The binder covered a surface of loops and helical segments on the CPCC family cysteine-rich protein of Campylobacter rectus, where aromatic and aliphatic side chains lay among polar and charged ones.

Target sequence: MIRCPCCGYLTMKYINANDGFCVDICPVCFWQFDNISNSDPDRSRGPNSVSLNQAKENYKKMGAMEERFLHFVRPP

Starting minibinder sequence: MSVEEFKREALEMLERIKRKNGGSVDTKDVSNDHIYDLMQMLDELSKDEQEEIIDWLENRIDEYAYTTRFIADVLRDHKNQ

Co-folded model of the target and the binder:
Amino acid sequence: MIRCPCCGYLTMKYINANDGFCVDICPVCFWQFDNISNSDPDRSRGPNSVSLNQAKENYKKMGAMEERFLHFVRPP
Amino acid sequence: MSVEEFKREALEMLERIKRKNGGSVDTKDVSNDHIYDLMQMLDELSKDEQEEIIDWLENRIDEYAYTTRFIADVLRDHKNQ
């Protein structure tokens, strides 16, 4: 288990680092793990609609990586 | 929403992903938006219907089986919150 890059909590369980099938979605902020976003955190090029840095800002302000996911997130 | 409507919508989503990827379906192509839509549809079903959907996703033996197993795990976590 590793830390979610968006919220920083130890929530990432389904990371497959060797074959590119990383599909884990953090239950705390709803960020989907994505190596492209980790490498280029100011651009949205992966499965998330916003960049990693935008998602971090959104989490701090509202409690999810995007407002539309507030109903699905869980407390840390 | 009904169980049959859920099944139809989920298979249509997977078929669209398949066409975009040139004939294959990969779990990395299941986005937060896809999961969001599936969670909303699941929430409209009864608990018994939710369990039927999750079993259906988990027990497929076709070309979608790997991806629907992933989806089932995500939806089960959502259901059990």

All structures and binding outcomes described here were computed, and none was measured. At the start, the binder's helix 2 lay against target Ile25, Phe30, Phe69 and Phe72, while helix 4 reached target Val23, Phe72 and Arg74. Each candidate was made from the best design so far, called the parent, and compared with it.

## Candidate 1: positions 36 and 78

Tyr36Met and His78Tyr together gave a large predicted gain. In helix 2, Tyr36 had rested against target Phe69 and Phe72; the flexible methionine kept both contacts and also reached target Arg68. In helix 4, Tyr78 met target Phe72 as histidine had, but with a larger ring. Binder Asn32 gained contact with target Ile25, and binder Gln40 with target Phe72. The fit to the aromatic patch may have improved, and both changes were carried forward.

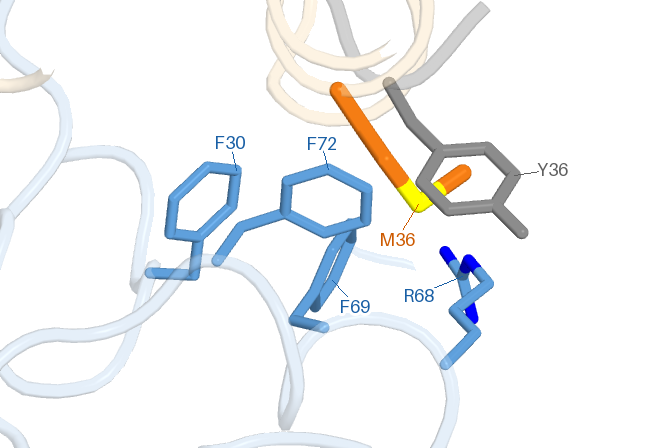
Tyr36Met beside target Phe30, Arg68, Phe69 and Phe72, with the old side chain gray, the new one orange and target residues blue. Dashes in these pictures mark polar contacts in a single prediction; the text goes by what most predictions agree on, which may be fewer bonds.

## Candidate 2: positions 31 and 33

With Ser31Gln and Asp33Ala, the design was far less likely to bind, by the model. Loop position 31 only grazed the target with either side chain. In helix 2, alanine gave up the aspartate's salt bridge to target Arg68 and its contact with target Phe69, and the binder shifted on the surface. Either change could have contributed.

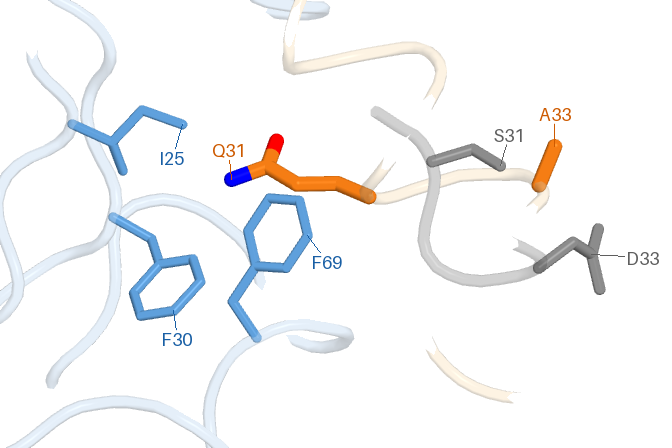
Ser31Gln and Asp33Ala near target Ile25, Phe30 and Phe69, with the old binder superimposed on the new pose.

## Candidate 3: positions 32, 36 and 40

Asn32Met, Met36Leu and Gln40Glu, all in helix 2, produced a large predicted loss. The parent's Asn32 had formed hydrogen bonds with target Asn48 and the backbone of target Phe30, which a methionine side chain could not reproduce. Binder Met36 and Gln40 had both touched target Phe72. The candidate could not be placed reliably, so its contacts and the cause of the loss remained unknown.

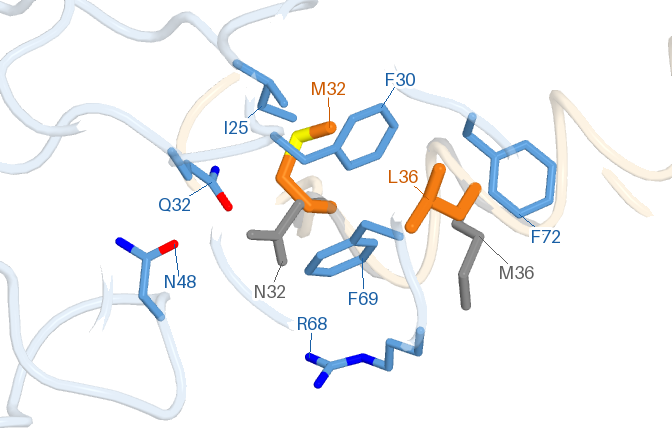
Asn32Met and Met36Leu overlaid on the parent's pose, with target Ile25, Phe30, Gln32, Asn48, Arg68, Phe69 and Phe72.

## Candidate 4: position 36

The reversal Met36Tyr was far inferior by the score. Both side chains touched target Arg68, Phe69 and Phe72, so the contacts alone did not explain the difference. Methionine may have settled between these groups more easily than a rigid ring. Made alone, this change showed that Met36 mattered, at least alongside binder Tyr78.

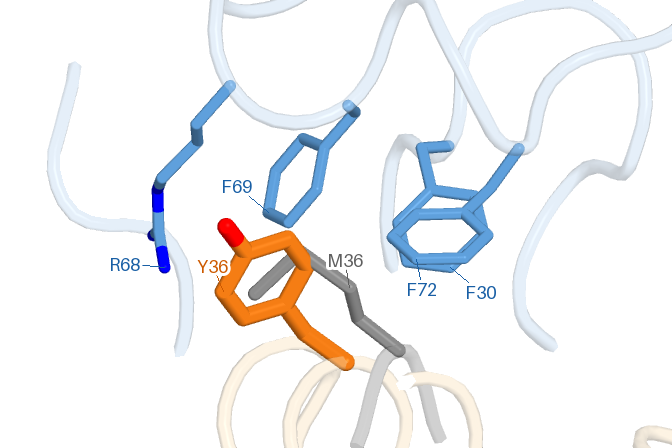
Met36Tyr among target Phe30, Arg68, Phe69 and Phe72.

## Candidate 5: position 66

Tyr66Gln was predicted to be helpful. The tyrosine in helix 4 had only brushed target Asn16, and glutamine made no lasting contact, leaving the gain without a clear structural explanation. A smaller polar side chain may have suited this edge of the interface. The candidate became the parent.

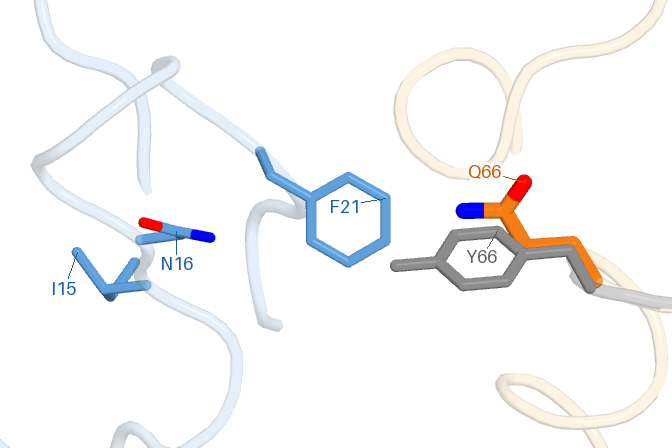
Tyr66Gln near target Ile15, Asn16 and Phe21.

## Candidate 6: positions 31 and 35

Combining Ser31Thr with Ile35Met left predicted binding about the same. Like serine, threonine skimmed target Ile25 and Gln32, and it added a faint contact with target Pro47. In helix 2, Met35 retained isoleucine's contact with target Ile25 but lost that with target Phe30. These conservative changes appeared tolerable, though the parent was kept.

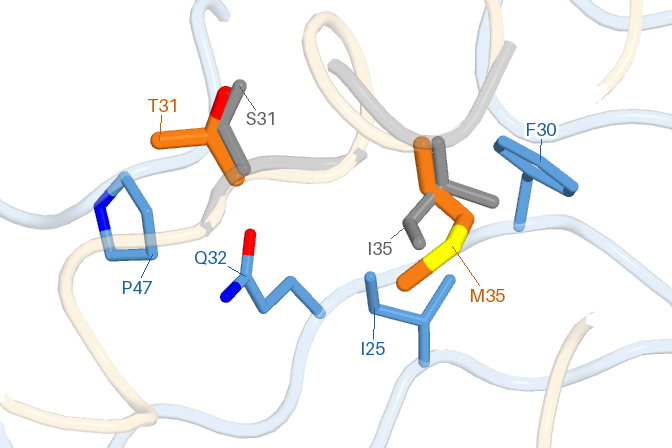
Ile35Met and Ser31Thr with target Ile25, Phe30, Gln32 and Pro47.

## Candidate 7: positions 32, 35 and 74

The candidate bearing Asn32Pro, Ile35Met and Val74Lys was expected to be a stronger binder. Proline, often well accommodated at the start of a helix, exchanged the asparagine's hydrogen bonds for packing against target Phe30, Gln32, Pro47, Met65 and Phe69. Binder Met35 touched target Ile25 and Phe30, as isoleucine had.

In helix 4, Val74 had made no persistent contact. The longer lysine lay against target Tyr14, formed a salt bridge with target Asp24 and donated a hydrogen bond to the backbone of target Ile25. These interactions were a plausible source of the gain, although lysine was not tested alone. All three changes passed into the new parent.

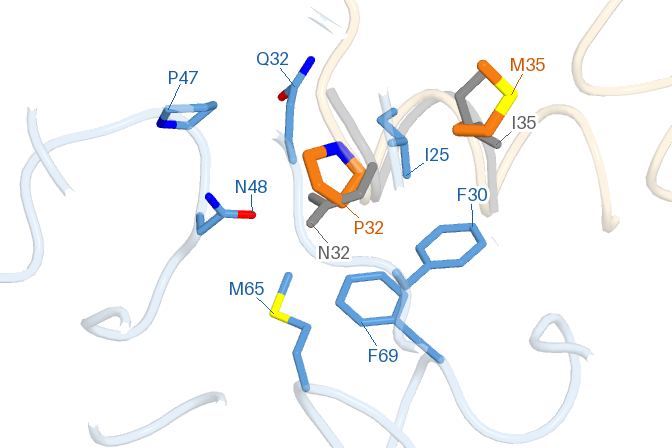
Asn32Pro and Ile35Met facing target Ile25, Phe30, Gln32, Pro47, Asn48, Met65 and Phe69.

## Candidate 8: position 33

Asp33Ile was predicted to be harmless, but offered no advantage and was not kept. Isoleucine replaced the salt bridge to target Arg68 with packing against that residue and lost contact with target Phe69, while binder Asp26 gained packing against target Asn18. The charge therefore seemed dispensable here, suggesting that the loss in candidate 2 involved more than a broken salt bridge.

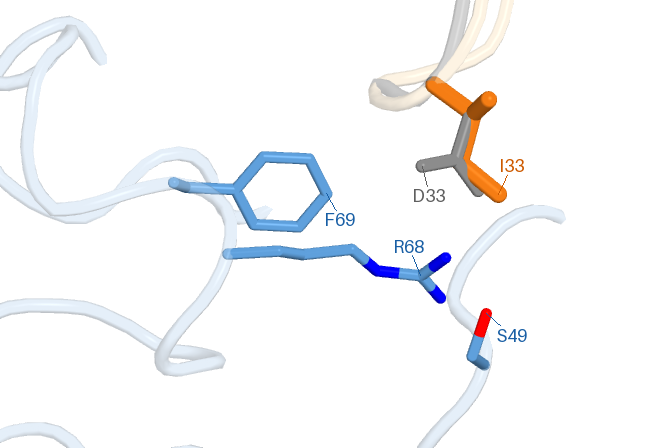
Asp33Ile beside target Ser49, Arg68 and Phe69.

## Candidate 9: positions 66 and 70

Gln66His and Phe70Leu, both in helix 4, led to a predicted loss. Histidine lacked glutamine's light contacts with target Asn16, Ala17 and Asn18. Phenylalanine had covered target Tyr14 and Asp24, whereas leucine reached only the tyrosine. In the binder's loop, Asp26 lost its hydrogen bond to target Asn18, and Lys28 traded contact with target Val23 for a backbone hydrogen bond to target Gln32. Removing the broad ring may have mattered, but the changes were not separated.

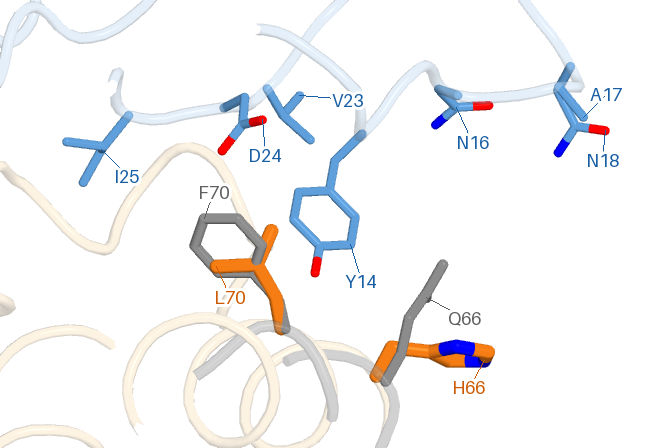
Phe70Leu and Gln66His with target Tyr14, Asn16, Ala17, Asn18, Val23, Asp24 and Ile25.

## Candidate 10: position 43

After Asp43Asn, the design was about as likely to bind as before, by the model. The aspartate in helix 2 had lightly touched target His71 and Phe72, and asparagine brushed only the latter. Removing this peripheral charge seemed to matter little, and the parent stayed.

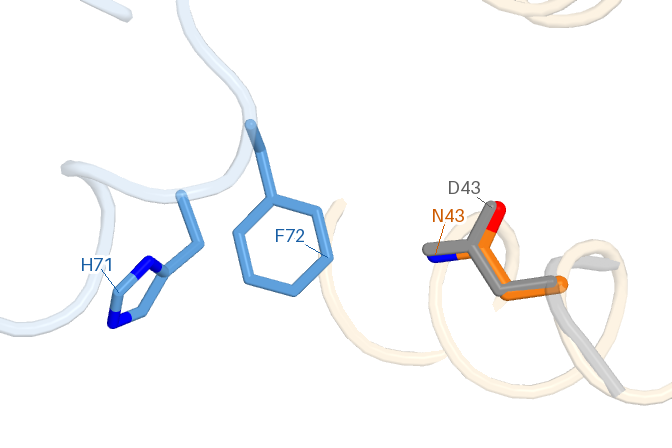
Asp43Asn next to target His71 and Phe72.

## Candidate 11: positions 33, 43 and 78

Asp33Glu, Asp43Glu and Tyr78Val were expected to make a weaker binder. Glu33 preserved the binder's salt bridge to target Arg68 but not its contact with target Phe69, and Glu43 gained a hydrogen bond to target His71. The short valine no longer reached target Phe72, and binder Pro32 lost contact with target Met65. The lost packing probably outweighed the new hydrogen bond, though no single change could be blamed.

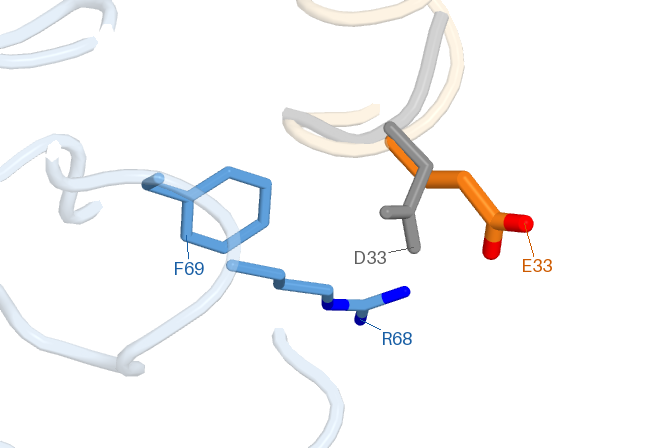
Asp33Glu facing target Arg68 and Phe69.

## Candidate 12: positions 39 and 40

The pair Met39Ala and Gln40Asn was inferior by the score. Both shortened side chains in helix 2 still met target Phe72, but alanine lacked methionine's reach to target Phe30. A gap beside these aromatic rings was a reasonable explanation, although the change at position 40 may have shared the cost.

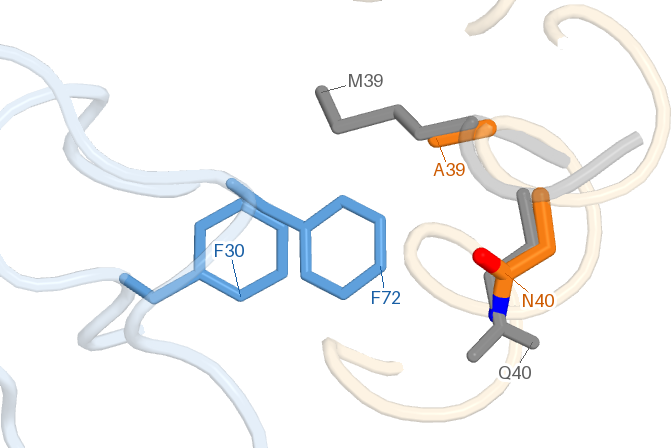
Met39Ala and Gln40Asn beside target Phe30 and Phe72.

## Candidate 13: positions 32 and 70

Introducing Pro32Arg and Phe70Lys was predicted to be very harmful. The proline had nestled among target Phe30, Gln32, Pro47, Met65 and Phe69, and the phenylalanine against target Tyr14 and Asp24. Long, charged side chains may have fitted these packing sites poorly, but no dependable arrangement of the complex emerged to support that inference.

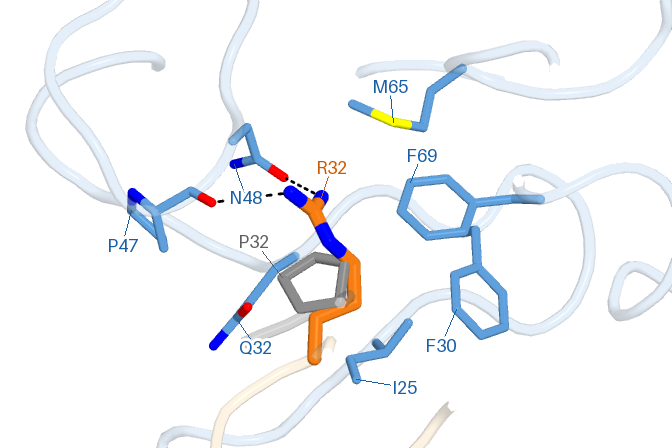
Pro32Arg with target Ile25, Phe30, Gln32, Pro47, Asn48, Met65 and Phe69.

## Candidate 14: positions 28 and 35

Lys28Leu with Met35Ile made binding far less likely, by the model. In the loop, leucine kept lysine's contact with target Val23 and added a backbone hydrogen bond to target Gln32, but binder Asp26 lost its hydrogen bonds to target Asn16 and Asn18. Binder position 35 lost contact with target Ile25, while binder Pro32 exchanged target Phe30 for target Ile25. Isoleucine had served in earlier parents, so the cause may have been a disturbed loop or a poor match between isoleucine and the nearby proline.

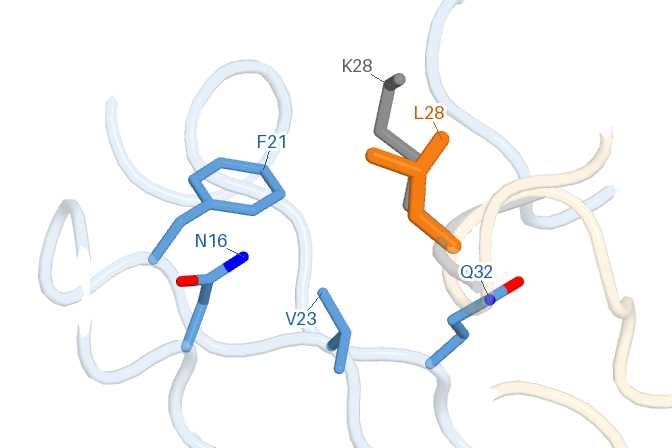
Lys28Leu near target Asn16, Phe21, Val23 and Gln32.

## Candidate 15: positions 66 and 78

Restoring two starting residues through Gln66Tyr and Tyr78His brought a predicted loss. Tyr66 lacked glutamine's faint contacts with the target, His78 still met target Phe72, and binder Thr27 gained contact with target Val23. These contacts explained little, but the outcome agreed with candidates 1 and 5.

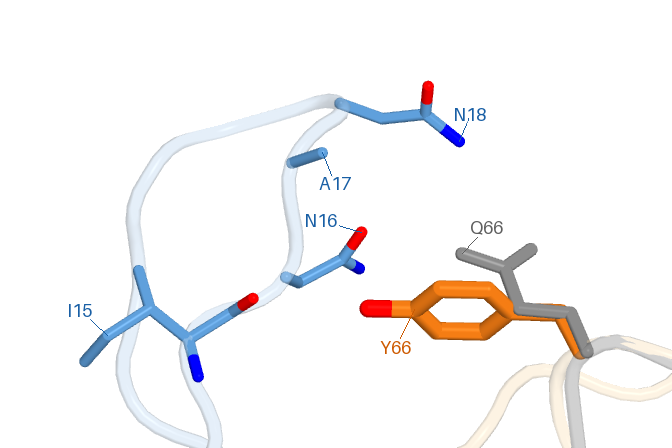
Gln66Tyr beside target Ile15, Asn16, Ala17 and Asn18.

## Candidate 16: position 32

Pro32Asn was roughly level with the parent by the score. Asparagine gave up packing against target Pro47 and Met65 but recovered its hydrogen bonds to target Phe30, Gln32 and Asn48; binder Asp26 lost its bond to target Asn18. Hydrogen bonding and compact packing appeared to be comparable solutions here, and proline was retained. Together with candidate 6, this pointed indirectly to binder Lys74 as the main contributor in candidate 7.

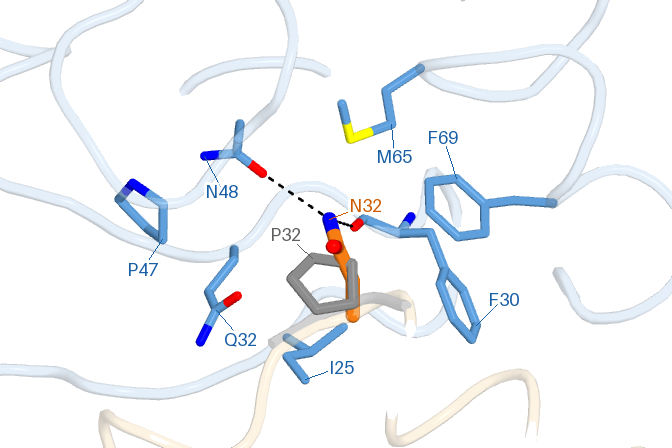
Pro32Asn among target Ile25, Phe30, Gln32, Pro47, Asn48, Met65 and Phe69.

## What the predictions favored

Candidate 7 was the best design overall, far superior to the start by the score and with a confidently modelled interface. It carried Asn32Pro, Ile35Met, Tyr36Met, Tyr66Gln, Val74Lys and His78Tyr.

Final sequence: MSVEEFKREALEMLERIKRKNGGSVDTKDVSPDHMMDLMQMLDELSKDEQEEIIDWLENRIDEYAQTTRFIADKLRDYKNQ

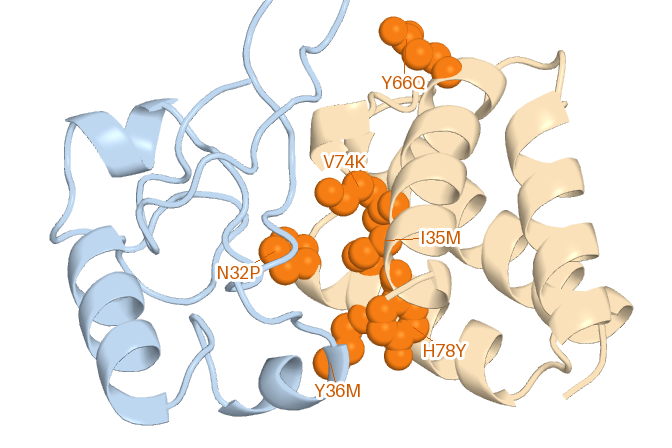
The final complex, with the target pale blue, the binder pale orange and side chains that differ from the start as orange spheres.

The predictions favored flexible hydrophobic side chains on helix 2, covering target Ile25, Phe30, Phe69 and Phe72. The evidence was clearest for binder Met36, while support for Met35 and Met39 came from combined changes. Binder position 32 accepted compact proline or hydrogen-bonding asparagine, and position 33 could meet target Arg68 through either charge or packing. On helix 4, the favored design placed aromatic Phe70 against target Tyr14, aromatic Tyr78 against target Phe72, positive Lys74 beside target Asp24, and polar Gln66 at the rim.

Tyrosine at binder position 36 or 66 was disfavored in direct comparisons. Less certainly, because other changes accompanied them, the predictions argued against long side chains at position 32, alanine at 33 or 39, nonaromatic residues at 70 or 78, and leucine at 28 paired with isoleucine at 35.